A protein that binds along the edge of a β-sheet has to pair with exposed backbone groups while also suiting the side chains on either face of the sheet. The bacterial DUF4261 domain-containing protein poses this problem with an edge strand, running from about I6 to R12, that lies beside a helix bearing a mixture of charged, small polar and hydrophobic residues.

The target sequence is: PVFNWIWFGLYRTEKGISGYTYGMECFGKDELEIIDADAQPSDVRDFLSSLASYVLEYDVTLHDGETIGFSADEKHSIVRSQGVALPDRMTLKISYGIS

The starting design, a minibinder of 74 residues, is: PDLEEIRKKFKKIHVWIDPKTGEIIIIIENFPEEEIPKLVEKYRKELLKAMKEDPEVKKVEIIVDGEVKFVKEQ

Nothing here has been tested at the bench, and all structures and effects on binding are a model's predictions. The binder lays its first strand along the target's edge strand and sets its first helix against the target's helix, around S50 to Y58. Each mutant is made from, and compared with, the best design so far, called the parent.

Changing K to M at position 12, in the binder's first strand, gives a mutant that ranks far better. The lysine lies against the target's F8 and hydrogen-bonds to S49 and S53. Methionine gives up those bonds but keeps F8 and rests against S49. An uncharged chain probably suits this spot because burying an ammonium group costs more than the serines can repay. This mutant becomes the parent.

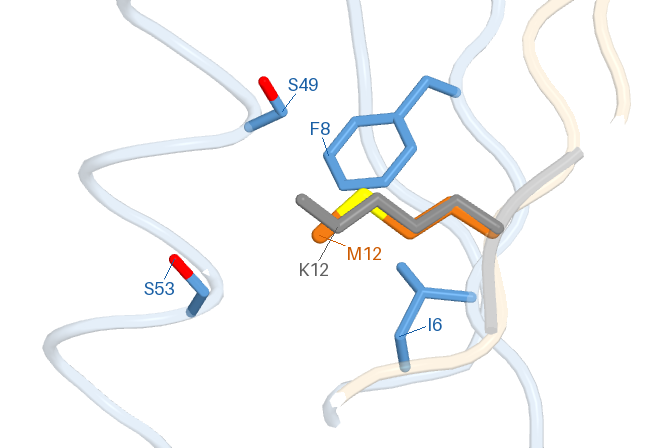
K to M at binder position 12, with the old side chain in gray, the new one in orange and the target's I6, F8, S49 and S53 in blue. Each close-up shows one of several predicted models, with close polar atoms joined by dashes; the text counts only contacts that most of the models share.

With F to N at position 10, the design ranks far worse. In the parent, this ring extends from the loop after the first helix to meet the target's S53, L56 and E57. The mutant cannot be placed reliably on the target, which suggests that a small polar amide is no substitute for a hydrophobic anchor here. F10 stays.

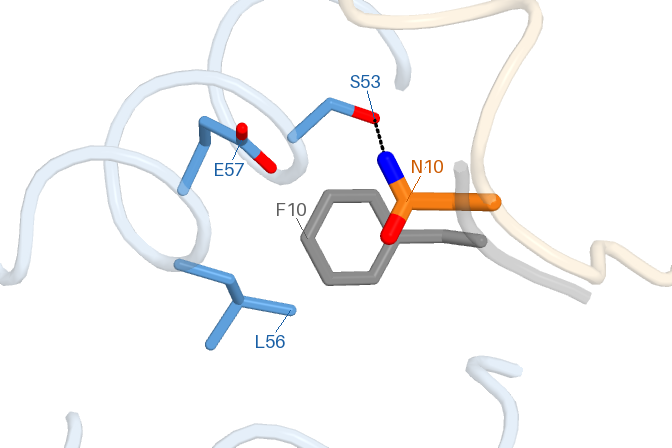
F to N at position 10, near the target's S53, L56 and E57.

Combining F to P at position 10 with I to F at position 17 is also expected to hurt badly, and again no dependable complex emerges. Proline removes the ring from beside the target's L56 and constrains the loop, while the other edit enlarges a strand residue whose backbone pairs with the target's L10 and R12. Losing F10 could be enough, given the previous mutant, but the two effects cannot be separated. Neither edit is kept.

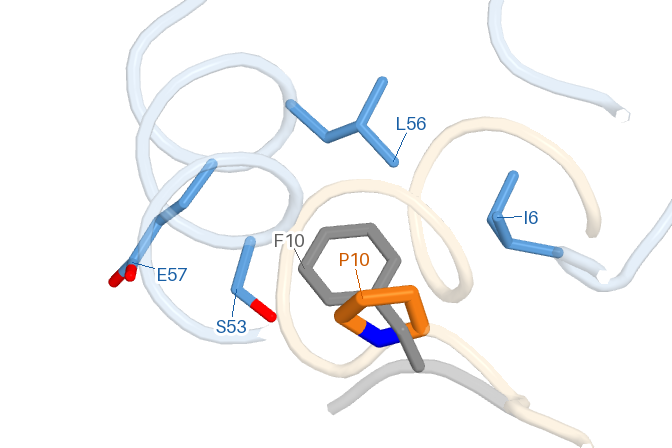
F to P at position 10, with the target's I6, S53, L56 and E57.

I to L at position 6, in the first helix, leaves the ranking essentially unchanged. Leucine retains the isoleucine's contacts with the target's S53, E57 and Y58 and adds Y54, while the binder's R7 trades a hydrogen bond to the backbone of the target's D46 for simple contact with that residue. Either aliphatic shape seems to fit, and the parent keeps isoleucine.

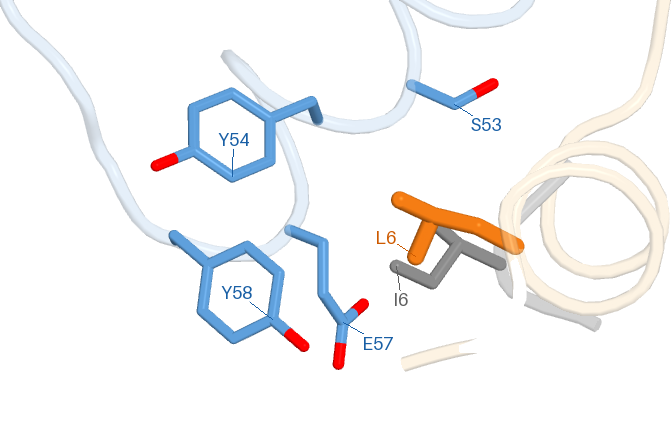
I to L at position 6, among the target's S53, Y54, E57 and Y58.

The mutant with D to N at position 18 ranks worse. At the end of the first strand, the aspartate forms a salt bridge with the target's R12. Asparagine is nearly the same size and still touches the arginine, but cannot make an ion pair, so the negative charge appears to be what matters. D18 is retained.

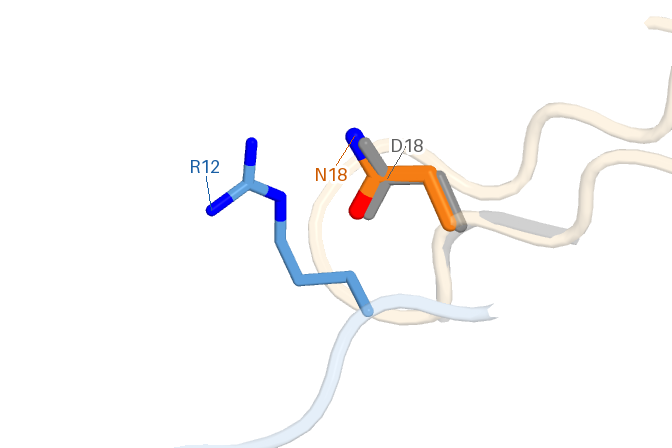
D to N at position 18, beside the target's R12.

K to M at position 9, together with I to N at position 13, ranks far worse and leaves the binding mode uncertain. In the parent, K9 in the helix forms a salt bridge with the target's E57. I13 in the strand nestles against the target's W5 and W7, and its backbone pairs with the target's I6 and F8. Removing the charge or putting an amide between the tryptophans could each be responsible, and both edits are dropped.

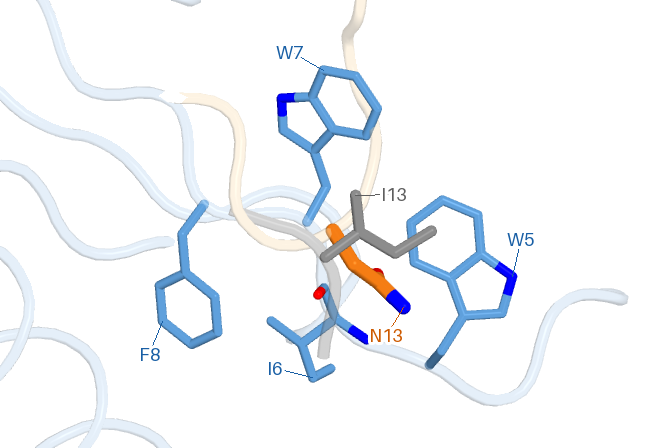
I to N at position 13, laid onto the parent's pose, with the target's W5, I6, W7 and F8.

W to L at position 16 is expected to hurt. From the middle of the strand, the broad indole reaches the target's L10, Y11, R12, I17 and P41, whereas leucine reaches only L10. A new salt bridge between the binder's E29 and the target's R45 apparently cannot make up for the surface left uncovered, and tryptophan stays.

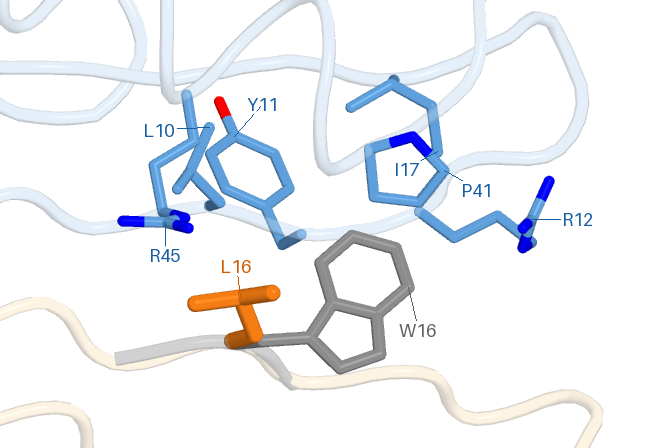
W to L at position 16, with the target's L10, Y11, R12, I17, P41 and R45.

Little changes in the ranking with I to V at position 17. This binder residue meets the target through backbone hydrogen bonds to L10 and R12, and valine preserves them. Both side chains are β-branched and well suited to a strand, which may explain the tolerance. The parent stands.

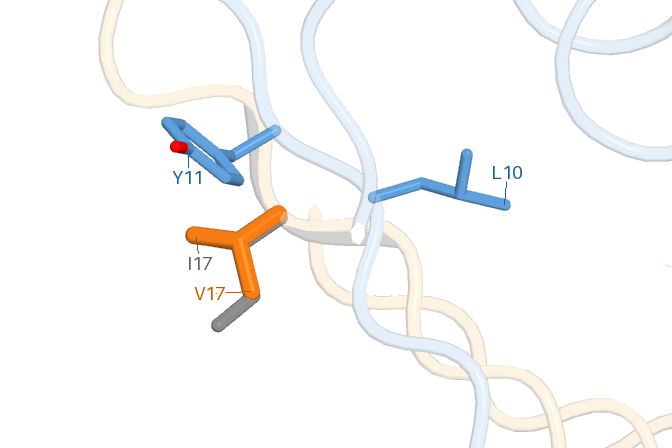
I to V at position 17, alongside the target's L10 and Y11.

R to K at position 7 and H to F at position 14 together rank better. In the helix, lysine loses the arginine's salt bridge to the target's D46, keeps the hydrogen bonds to that residue's backbone and to S50, and adds one to S49. In the strand, phenylalanine keeps the histidine's contacts with the target's F8 and R45 and extends to L10 and S49. Fuller nonpolar packing is a plausible source of the gain, although this mutant cannot assign the credit. Both edits are carried forward.

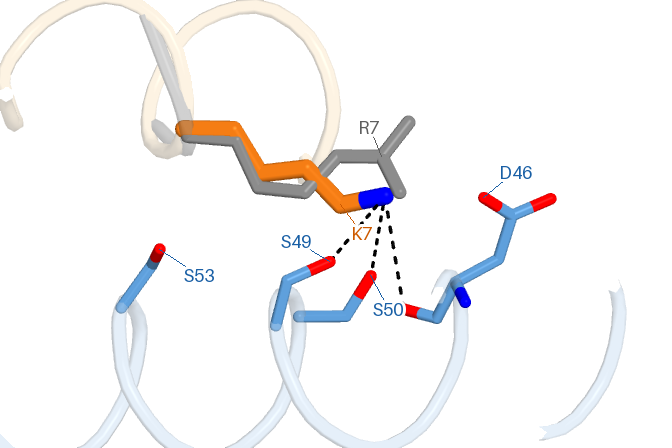
R to K at position 7, near the target's D46, S49, S50 and S53.

V to E at position 15 is expected to help. Like valine, the glutamate lies against the target's W7 while its backbone pairs with F8 and L10. The only listed difference is that the binder's I27 loses steady contact with the target's R45, so the contacts do not explain the gain. E15 joins the parent.

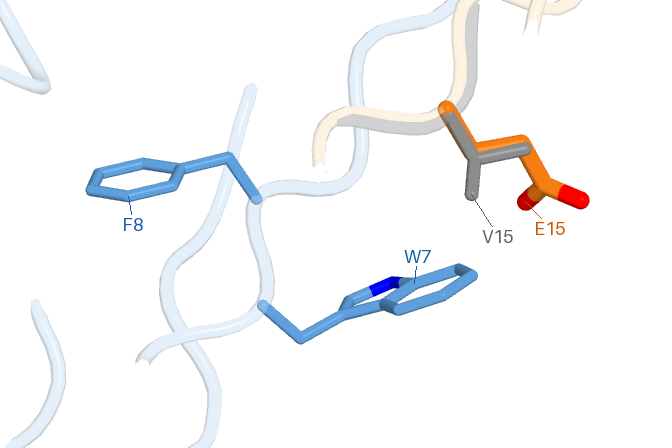
V to E at position 15, next to the target's W7 and F8.

K to F at position 11 ranks about level with the parent. Either residue, in the loop leading into the strand, touches the target's W5 and makes a backbone hydrogen bond to the target's I6. That such different side chains fare alike suggests that the backbone does most of the work, and lysine remains.

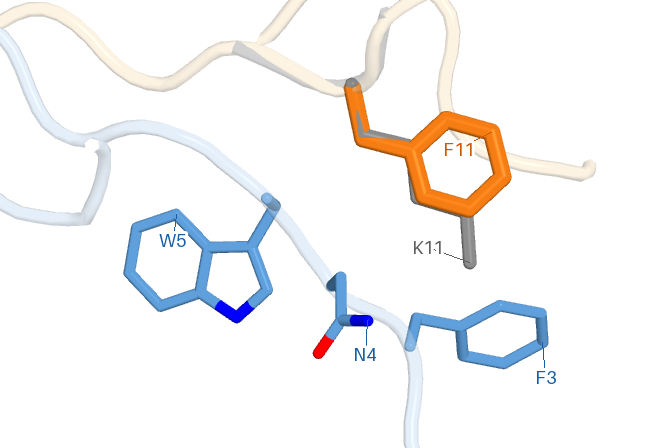
K to F at position 11, with the target's F3, N4 and W5.

Pairing F to H at position 14 with R to K at position 44 produces a mutant that ranks worse. Histidine still meets the target's F8 and R45 but falls away from L10 and S49, and the binder's I27 regains contact with R45. Position 44, in the second helix, has no lasting contact with the target in either form. The loss of phenylalanine is therefore the likelier cause, though it is not isolated, and the parent is unchanged.

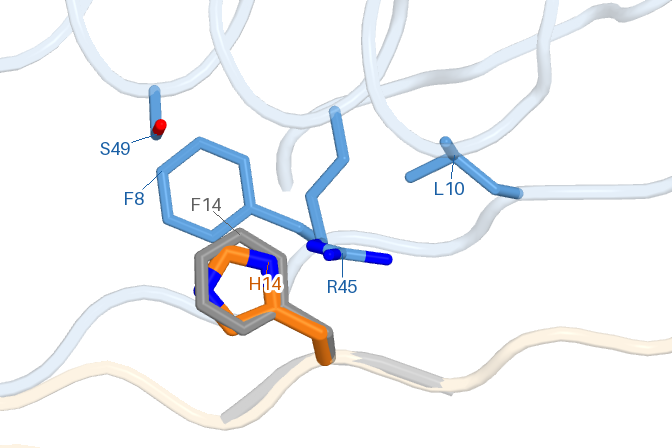
F to H at position 14, among the target's F8, L10, R45 and S49.

F to V at position 14 with E to M at position 15 is likewise expected to hurt. Valine touches the target's F8, L10 and R45 but falls short of S49, and the binder's K7 loses its hydrogen bonds to S49 and the D46 backbone. Methionine reproduces the glutamate's contacts. The result fits a preference for a large nonpolar ring at 14, but losing the glutamate may also contribute. Both edits are discarded.

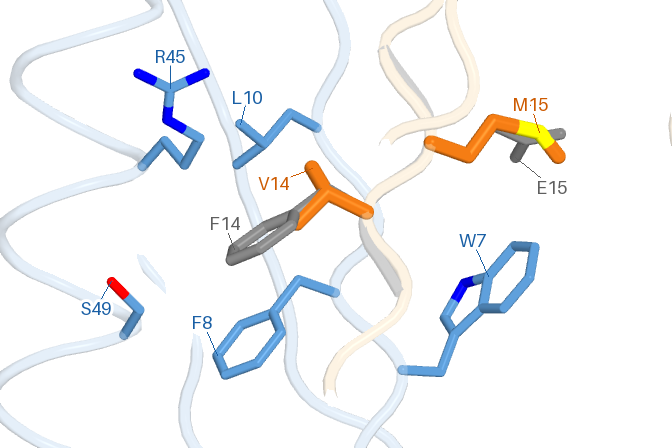
F to V at position 14 and E to M at position 15, with the target's W7, F8, L10, R45 and S49.

M to F at position 12 makes no appreciable difference to the ranking. The ring keeps the target's F8 and S49 and also reaches the target's I6, while the binder's P1 slips away from Y54. The site seems to accept a larger nonpolar group without rewarding it, so methionine stays.

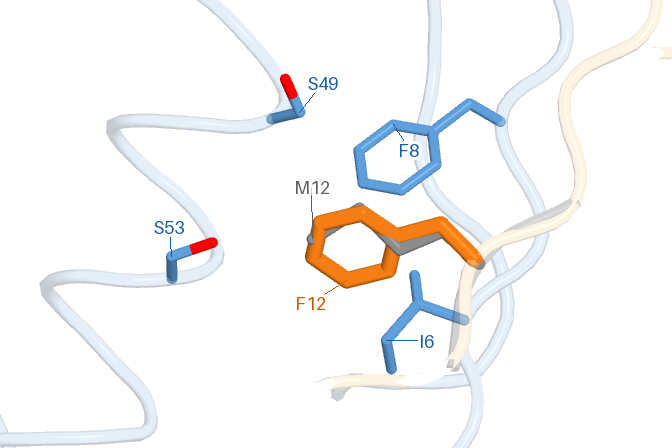
M to F at position 12, facing the target's I6, F8, S49 and S53.

The design ranks far worse with I to L at position 6 and D to A at position 18. Leucine exchanges the target's S53 for Y54, the binder's L3 loses Y54, and K7 gains a salt bridge to the target's D46. Alanine lets go of the target's R12, and that arginine also loses its contact with the binder's P19 and its backbone hydrogen bond with the binder's I17. Since leucine alone is neutral in an earlier parent, the loosening of this end of the strand is probably to blame. Neither edit survives.

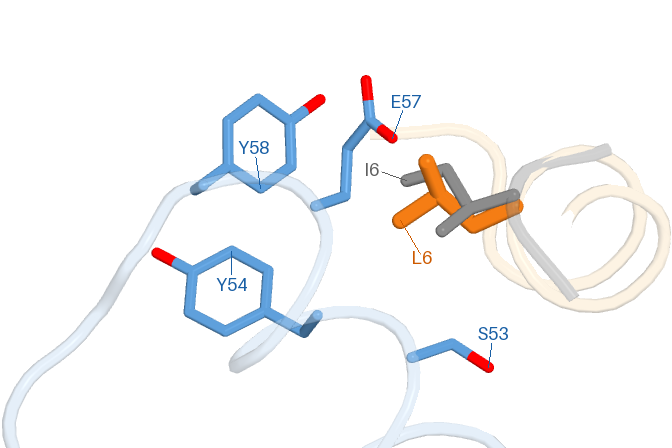
I to L at position 6, against the target's S53, Y54, E57 and Y58.

M to Y at position 12 ranks worse. Tyrosine touches the target's I6, F8 and S49, as phenylalanine does, and adds a hydrogen bond to S53, while the binder's L3 loses the target's S50. Like the original lysine, it offers a polar group to a serine and fares less well than methionine. The hydroxyl may be costly to bury or simply too bulky, and M12 is kept.

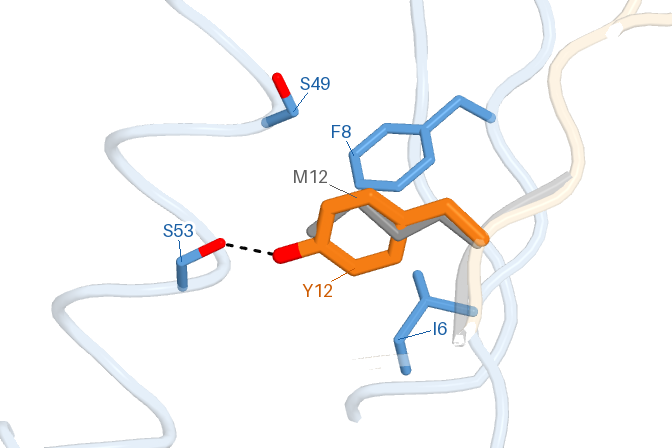
M to Y at position 12, with the target's I6, F8, S49 and S53.

I to L at position 27, in the second strand, is expected neither to help nor to hurt. Both residues only graze the target's R45, so the swap has little at the interface to alter, and the parent keeps isoleucine.

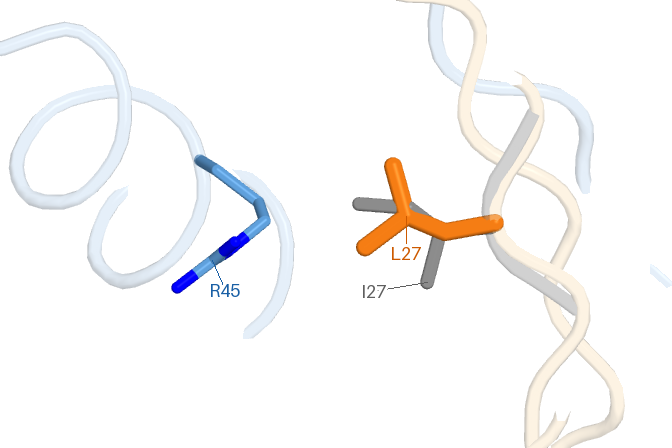
I to L at position 27, near the target's R45.

The best design overall carries R to K at position 7, K to M at position 12, H to F at position 14 and V to E at position 15. It ranks far better than the start, and its interface is predicted with confidence.

Its sequence is: PDLEEIKKKFKMIFEWIDPKTGEIIIIIENFPEEEIPKLVEKYRKELLKAMKEDPEVKKVEIIVDGEVKFVKEQ

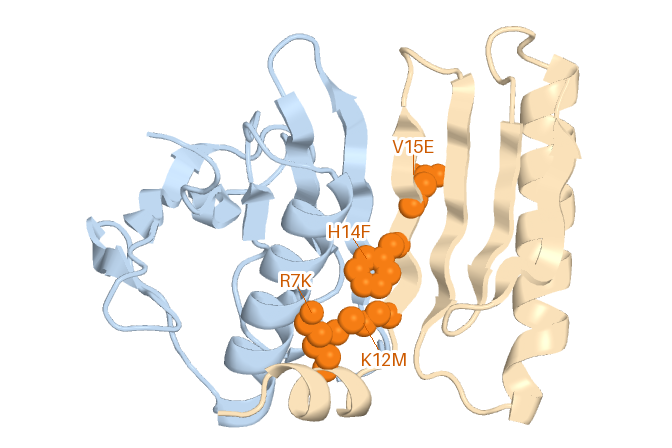
The final complex, with the target in pale blue, the binder in pale orange and the side chains that differ from the start as orange spheres.

The predictions favor a binder whose strand, from position 11 to 17, pairs with the target's edge and presents mostly nonpolar side chains toward the target's helix. They favor methionine or phenylalanine at 12 against the target's F8, probably phenylalanine at 14, and tryptophan at 16 to span L10 to P41. The flanks call for phenylalanine at 10, beside the target's L56, and a negative charge at 18 for the target's R12. Glutamate is preferred to valine at 15, for unclear reasons. K7, K9 and I13 are reasonable to keep, although none is tested alone, and positions 6, 11, 17 and 27 tolerate the single substitutions tried. The changes to avoid are removing the ring at 10, shrinking the side chain at 16, neutralizing 18, and placing a polar group at 12, even one that gains a hydrogen bond.